# Refining a nanobody against a HEPN AbiU2-like protein

The surface this nanobody covers is mostly helical, with loops at its edges, and mixes hydrophobic patches with polar and charged side chains. It belongs to a HEPN AbiU2-like domain-containing protein from Pseudomonadota.

Target sequence: MGTIGLAGGSLLSELGSKTDIHLFFDCLNTFVVAKHSEQDWSLLSDRLYKRYLRLNELDAALVLMEQVRNKFAALPSNAIDWQDYEETKAATNNRLDTSKGTLADVFERFFENFVRCCESAKNSYEMFKSYAGYKYEPVRFIVTDIPWFTAENMRPLEEYDALEGEPFWAR

Starting nanobody: EVQLVESGGGLVQTGGSLRLSCTASGSISSFNSMGWYRQVPGTQYELVAGIIIGGLKFYEDSVKGRFTISRDNAKNTLYLQMNSLKPEDTGMYYCAGIRRVGPFASWGQGTQVTVSS

Predicted starting complex, target first:
């Protein structure tokens, strides 16, 4: 039973369970992406979900995420039957406050921390890019109930680029 | 590639019931979410009911209490039980299955529901 966070630059923001992250993306895919297939959502539905965001992708991803937040704001939280989710909460690290009024409110920590992580990644790059040995710290999900320097959290980016199946953080 | 085929649509009077079925050519357990979308020609798709993360149910406000979504993994079938039908429920109903990994979505060809006064 793991806890997942969002990392970017010098920031690590703990979010919740694998279920919480999967719920965000299932809601994204079902309520937004499926209805708007004319637009390319892959910065969120593929790159953020299972890989990482490159520095030059952050501004576009922020625009897409704001669109998602706005669409979720039009959806009442109680349109979803949260009973089974709430019944498992005591035995899991599920953290969504499903009593909020809209789906955007339910996922407010995701939206807020995504903005903060993207800003942290850009700021860290600007601050340290001239230092020898500096490497961009990408926006990505990591496992937070183990030390950040473990092999699981320190994977080379080329492993993410080559990934074909489920994201590393969901395994 | 999993193919989806809808059935069970038709003409029904106000207050009547219909049961839509969506039968898959393969395992529906590969989908992370499934749903029923409806469209009146010239309008955007509307998500009517969905099952996300393998179990949590969503209903659009206008159908809540009247429609029931369910699925049977052994039969590879998604259902929509529609009770107390209203003329506003008229439209083409599409079944969709959605994945986080692999081919994003599979859509059926749709089944027409027409509710008369």
């Amino acid at each position: 039973m793991g806890t997942i966070g969002l990392a970017g630059g010098s920031l690590l923001s703990e979010l919740g369970s694998k279920t919480d992250i999967h719920l965000f993306f299932d809601c994204l895919n079902t309520f937004v992406v499926a209805k708007h297939s004319e637009q390319d959502w892959s910065l969120l539905s593929d790159r953020l979900y299972k890989r990482y965001l490159r520095l030059n992708e952050l501004d576009a991803a922020l625009v897409l995420m704001e669109q998602v937040r706005n669409k979720f704001a039009a959806l009442p939280s109680n349109a979803i039957d949260w009973q089974d989710y709430e019944e498992t909460k005591a035995a899991t690290n599920n953290r969504l406050d499903t009593s909020k009024g809209t789906l955007a409110d339910v996922f407010e920590r995701f939206f807020e921390n995504f903005v903060r992580c993207c800003e942290s990644a850009k700021n860290s790059y600007e601050m340290f890019k001239s230092y020898a040995g500096y490497k961009y710290e990408p926006v990505r999900f990591i496992v937070t109930d183990i030390p950040w320097f473990t092999a699981e959290n320190m994977r080379p980016l080329e492993e993410y680029d080559a990934l074909e199946g489920e994201p590393f953080w969901a395994r | 590639e999993v193919q989806l085929v809808e059935s069970g649509g038709g003409l029904v009077q106000t207050g009547g019931s219909l049961r839509l079925s969506c039968t898959a050519s393969g395992s529906i357990s590969s989908f992370n979410s499934m749903g029923w979308y409806r469209q009146v020609p010239g309008t955007q798709y509307e998500l009517v009911a969905g099952i996300i993360i393998g179990g949590l149910k969503f209903y659009e406000d206008s159908v809540k209490g009247r429609f029931t979504i369910s699925r049977d993994n052994a039969k590879n079938t998604l259902y929509l039980q529609m009770n107390s039908l209203k003329p506003e429920d008229t439209g083409m109903y599409y079944c969709a299955g959605i994945r986080r990994v692999g081919p994003f979505a599979s859509w059926g060809q749709g089944t027409q529901v027409t509710v008369s006064s």

Numbering is sequential along each chain and follows no antibody scheme. All three of the binder's CDR loops and part of its framework meet the target's helical stretch from T19 to K35. CDR2 also reaches target residues between N78 and Y85, while CDR3 reaches target Y49, G165 and E166.

Every structure and outcome here is computed rather than measured, and real binding may differ. Each design is built on the best one so far, the incumbent, and compared with it.

## 1. R100S

In the R100S variant, the predicted bond with the target is far weaker than in the incumbent. In CDR3, R100 forms a salt bridge with target D26, hydrogen-bonds to target H22, and lies against both that histidine and target Y49. Serine is uncharged and probably too short to replace these interactions, though the variant cannot be placed reliably on the target. R100 stays.

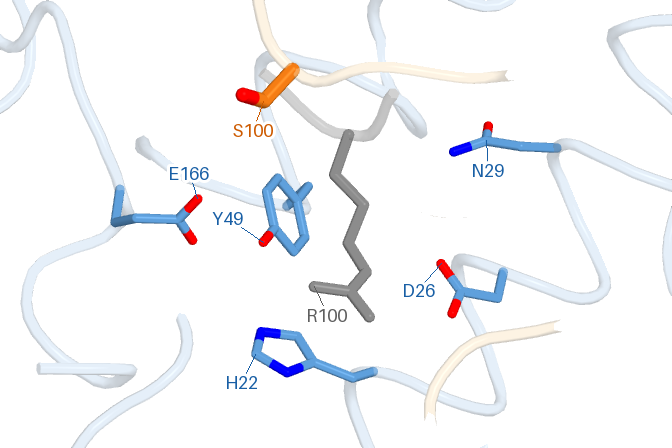
R100S overlaid on the incumbent's pose, with the old side chain gray, the new one orange, and target H22, D26, N29, Y49 and E166 blue. The close-ups each come from a single predicted structure, whose polar contacts are dashed; some don't hold up in repeat predictions, and the text doesn't count them.

## 2. N32Y+Y59D

Once N32Y+Y59D is made, the modelled interaction is severely undermined. In the incumbent, CDR1's N32 only grazes target D26, while CDR2's Y59 shares a backbone hydrogen bond with target A79. No trustworthy pose emerges for the variant, so contacts cannot explain the loss or assign it to either change. Both are dropped.

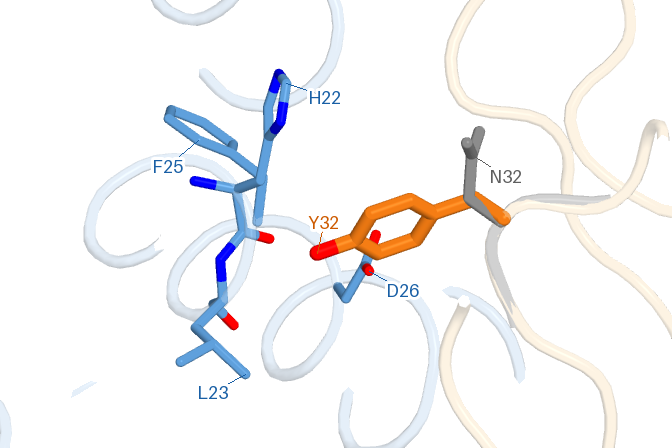
N32Y overlaid on the incumbent's pose, beside target H22, L23, F25 and D26.

## 3. F58V

In the F58V variant, the binder's hold on the target is predicted to be stronger. CDR2's F58 rests against target F31, A79 and I80, and valine keeps the contacts with F31 and I80. The contacts alone do not explain the gain, but a compact, branched side chain may fit this hydrophobic patch more comfortably than a ring. This design becomes the incumbent.

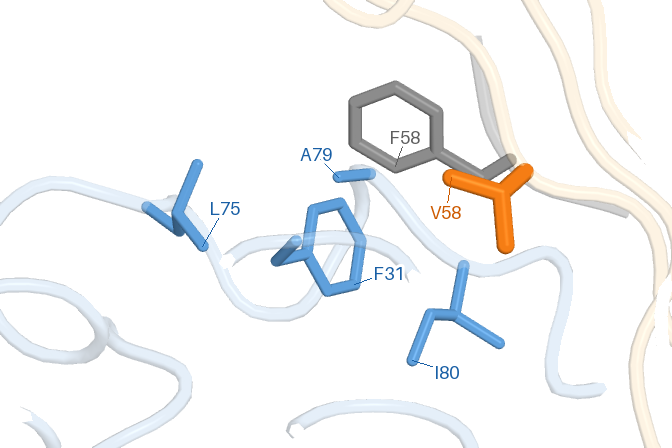
F58V with target F31, L75, A79 and I80.

## 4. S33H

With S33H, the computed bond with the target is much weaker than the incumbent's. CDR1's S33 hydrogen-bonds to target T30. Histidine also makes that bond and adds contact with target D26, so no lost contact accounts for the result. The larger side chain may crowd the helix near the salt bridge. S33 is retained.

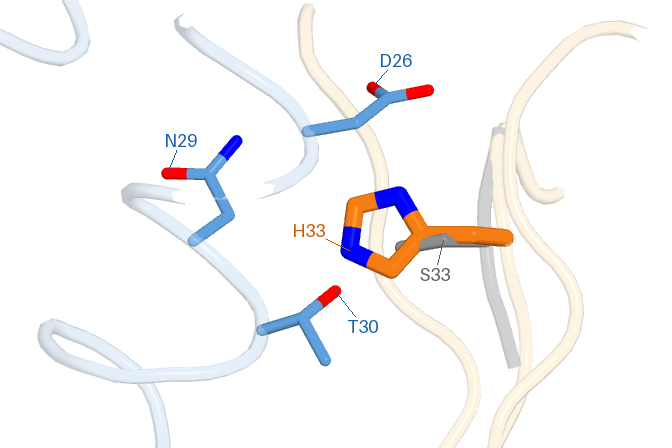
S33H beside target D26, N29 and T30.

## 5. I52E

Once I52E is made, the predicted interaction is badly undermined. CDR2's I52 sits against target L23 and D26. The variant has no dependable pose, but glutamate would plausibly put a negative charge beside a hydrophobic leucine and an aspartate that repels it. The incumbent keeps I52.

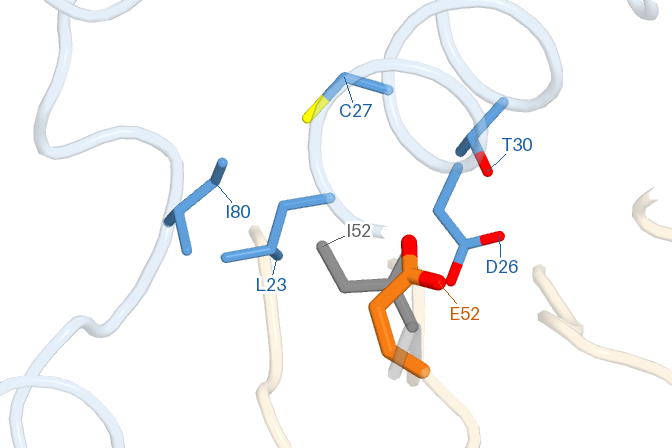
I52E overlaid on the incumbent's pose, among target L23, D26, C27, T30 and I80.

## 6. G54L+I98L

In the G54L+I98L variant, the binder's modelled hold is stronger. CDR2's G54 has no consistent contact, whereas leucine reaches target T19 and Y85. In CDR3, I98 touches target N29, and leucine, which branches farther from the backbone, adds target T30 and A34. Binder L56 also gains contact with target D84.

Broader packing probably explains the gain, though neither change can be credited alone. Both enter the incumbent, joining F58V.

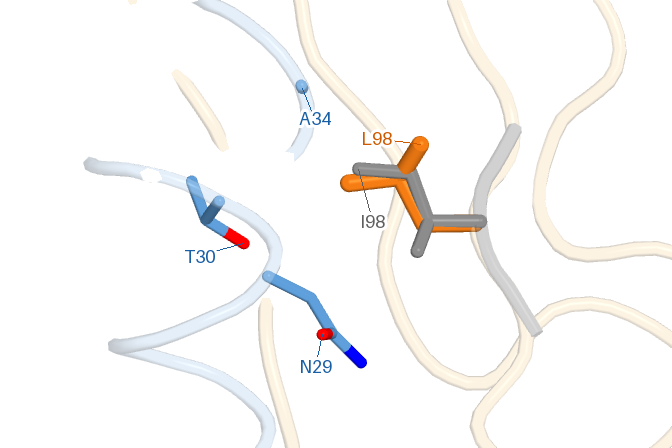
I98L with target N29, T30 and A34.

## 7. K57L

In the K57L variant, the expected bond with the target is about as strong as in the incumbent. This CDR2 position hydrogen-bonds to target D81 backbone to backbone, which leucine does too, suggesting that the side chain matters little. Binder V58 loses contact with target I80 at no evident cost. Without a gain, K57 stays.

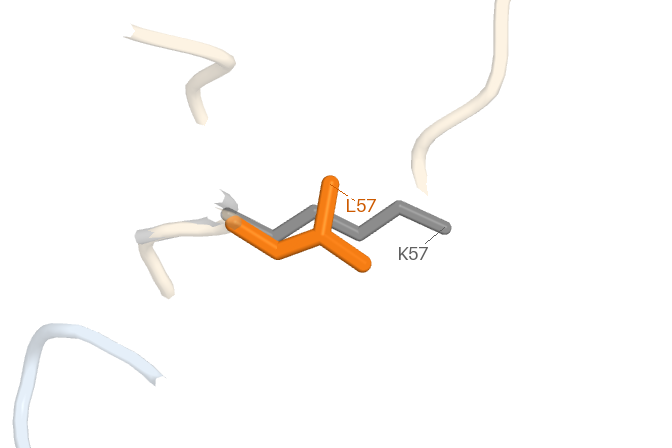
K57L, with no target residue near enough to be drawn.

## 8. Y59E

Once Y59E is made, the computed interaction is essentially preserved. Glutamate keeps the main-chain hydrogen bond from CDR2 to target A79, which needs no aromatic ring. This tolerance of an acid hints that N32Y is the trouble in design 2, although aspartate and glutamate need not behave alike. The change is not adopted.

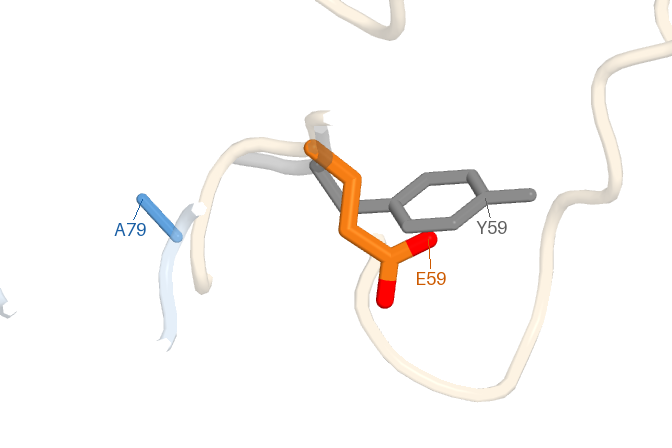
Y59E beside target A79.

## 9. V101I+F104S

In the V101I+F104S variant, the binder's predicted hold is roughly unchanged. In CDR3, V101 touches target G165 and E166, while isoleucine touches target Y49 and E166. Binder F104 covers target N29, V33 and A34, but serine makes no lasting contact. Meanwhile, the backbone of binder R99 gains a hydrogen bond to target N29. Gains may offset losses, or the ring may contribute little. Neither change is kept.

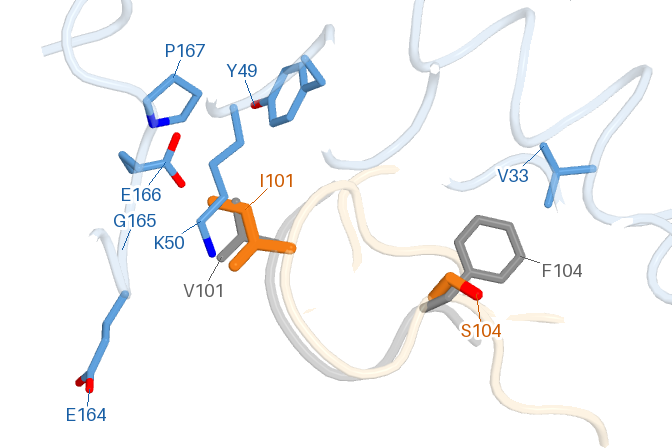
V101I+F104S with target V33, Y49, K50 and E164 through P167.

## 10. R100T

With R100T, the modelled bond with the target is weaker than the incumbent's. Threonine touches and hydrogen-bonds to target Y49, but gives up arginine's contact with target H22 and salt bridge to target D26. Nearby, binder I52 trades target L23 for T30, and binder I53 gains packing against target D26. As with serine, a short polar group seems a poor substitute for a long, positive one. R100 remains.

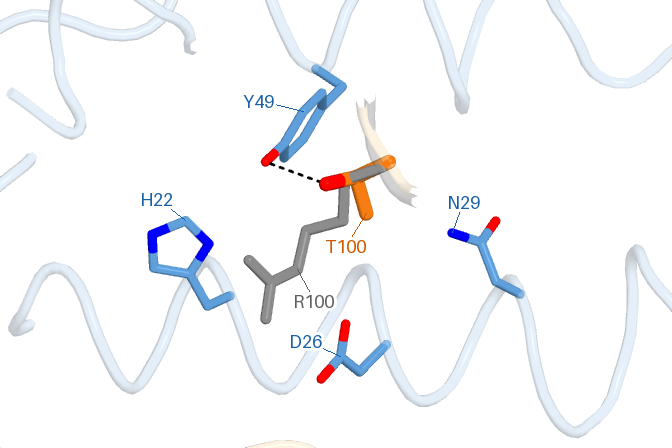
R100T with target H22, D26, N29 and Y49.

## 11. S33H+R100L

Once S33H+R100L is made, the expected interaction is greatly undermined. Binder H33 keeps serine's hydrogen bond to target T30 and also presses against that residue. Binder L100 lies against target F25 and Y49, but loses target H22 and the salt bridge to D26. Since S33H is very damaging alone on an earlier incumbent, leucine's share of the loss is unclear. Both changes are discarded.

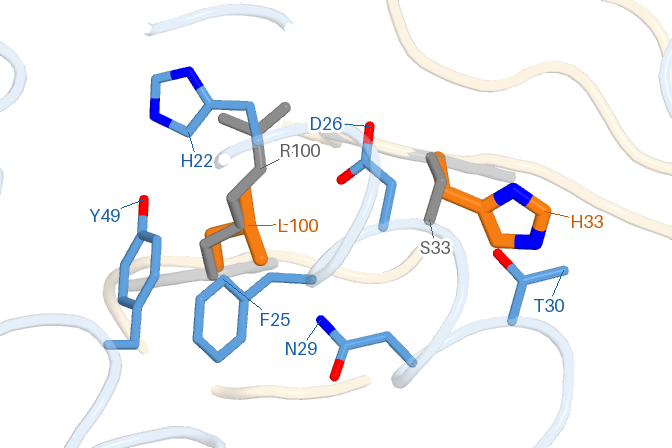
S33H+R100L among target H22, F25, D26, N29, T30 and Y49.

## 12. V58I

In the V58I variant, the binder's computed hold is about the same. Isoleucine keeps target F31 and I80 and recovers the contact with target A79 that phenylalanine makes. The benefit in design 3 therefore seems to come from replacing the ring with a branched aliphatic group, rather than from releasing A79. V58 stays.

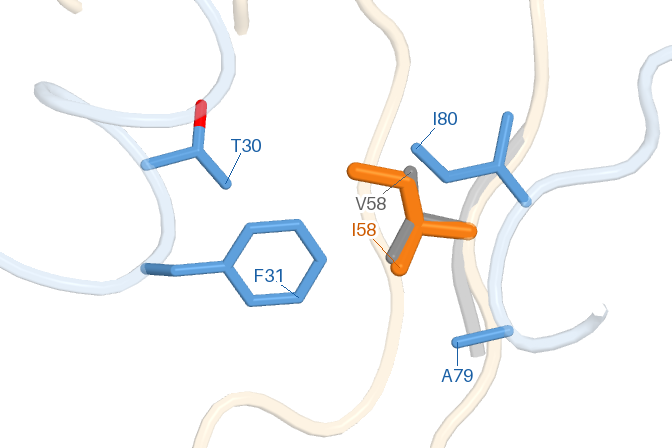
V58I with target T30, F31, A79 and I80.

## 13. L98A

In the L98A variant, the predicted bond with the target is weaker than in the incumbent. CDR3's leucine spans target N29, T30 and A34, whereas alanine only brushes N29. Binder V58 gains contact with target A79, apparently too little to compensate. Position 98 seems to need enough hydrophobic bulk to reach the helix, and L98 is kept.

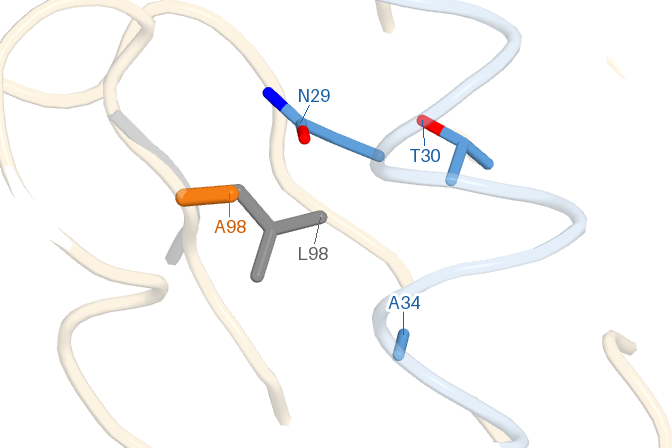
L98A beside target N29, T30 and A34.

## 14. S33L+I53Y

Once S33L+I53Y is made, the modelled interaction is undermined. Binder L33 contacts target D26 but cannot supply serine's hydrogen bond to target T30. In CDR2, Y53 keeps isoleucine's contacts with target H22 and L23 and the backbone hydrogen bond to target D26, and adds target T19. Extra bulk and a lost bond at position 33 are the likelier cause, but neither change is tested alone. Both are dropped.

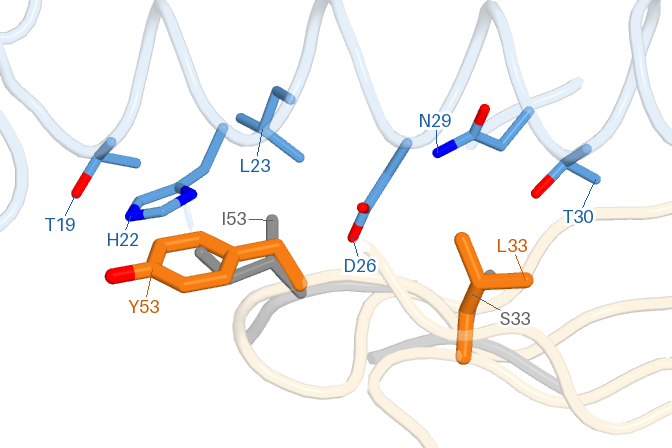
S33L+I53Y with target T19, H22, L23, D26, N29 and T30.

## 15. R99K

In the R99K variant, the binder's expected hold is practically unchanged. Arginine and lysine are both positive, and each makes only glancing contact with target N29, so this CDR3 side chain appears peripheral. The incumbent stands.

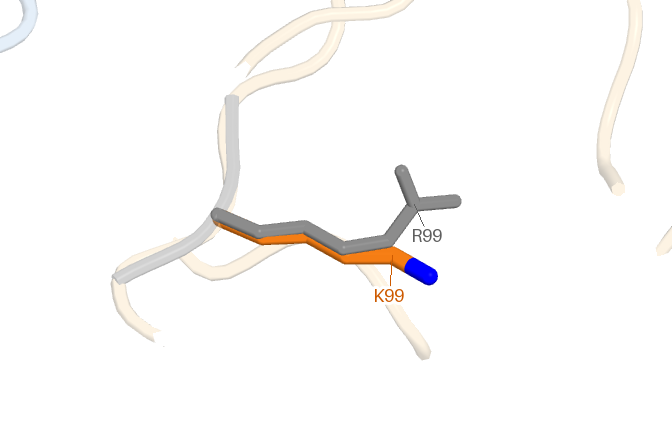
R99K, with no target residue close enough to appear.

## The resulting nanobody

The best overall is design 6, which carries F58V+G54L+I98L. It is predicted to bind far better than the starting nanobody, and its interface is modelled with confidence.

Final sequence: EVQLVESGGGLVQTGGSLRLSCTASGSISSFNSMGWYRQVPGTQYELVAGIIILGLKVYEDSVKGRFTISRDNAKNTLYLQMNSLKPEDTGMYYCAGLRRVGPFASWGQGTQVTVSS

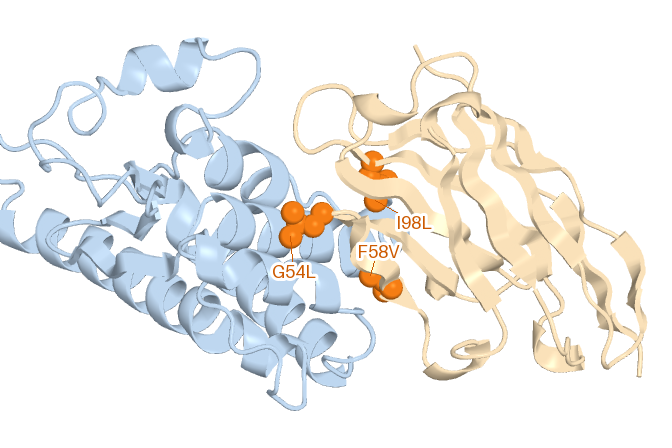
The final complex, with the target pale blue, the binder pale orange, and the side chains from F58V+G54L+I98L as orange spheres.

## What this target wants from a binder

The predictions favor hydrophobic packing around a few polar anchors. Binder R100 supplies the length and charge to pair with target D26, and the small S33 hydrogen-bonds to target T30. Around them, the favored binder has isoleucine at 52 against target L23, valine or isoleucine at 58 against target F31 and I80, and leucines at 54 and 98, the first reaching target T19 and Y85 and the second target N29, T30 and A34. Binder positions 57 and 59 bond through their backbones and tolerate leucine and glutamate, respectively.

The predictions disfavor a short, neutral residue at binder position 100, bulk at 33, an acid at 52, phenylalanine at 58, and trimming 98 to alanine.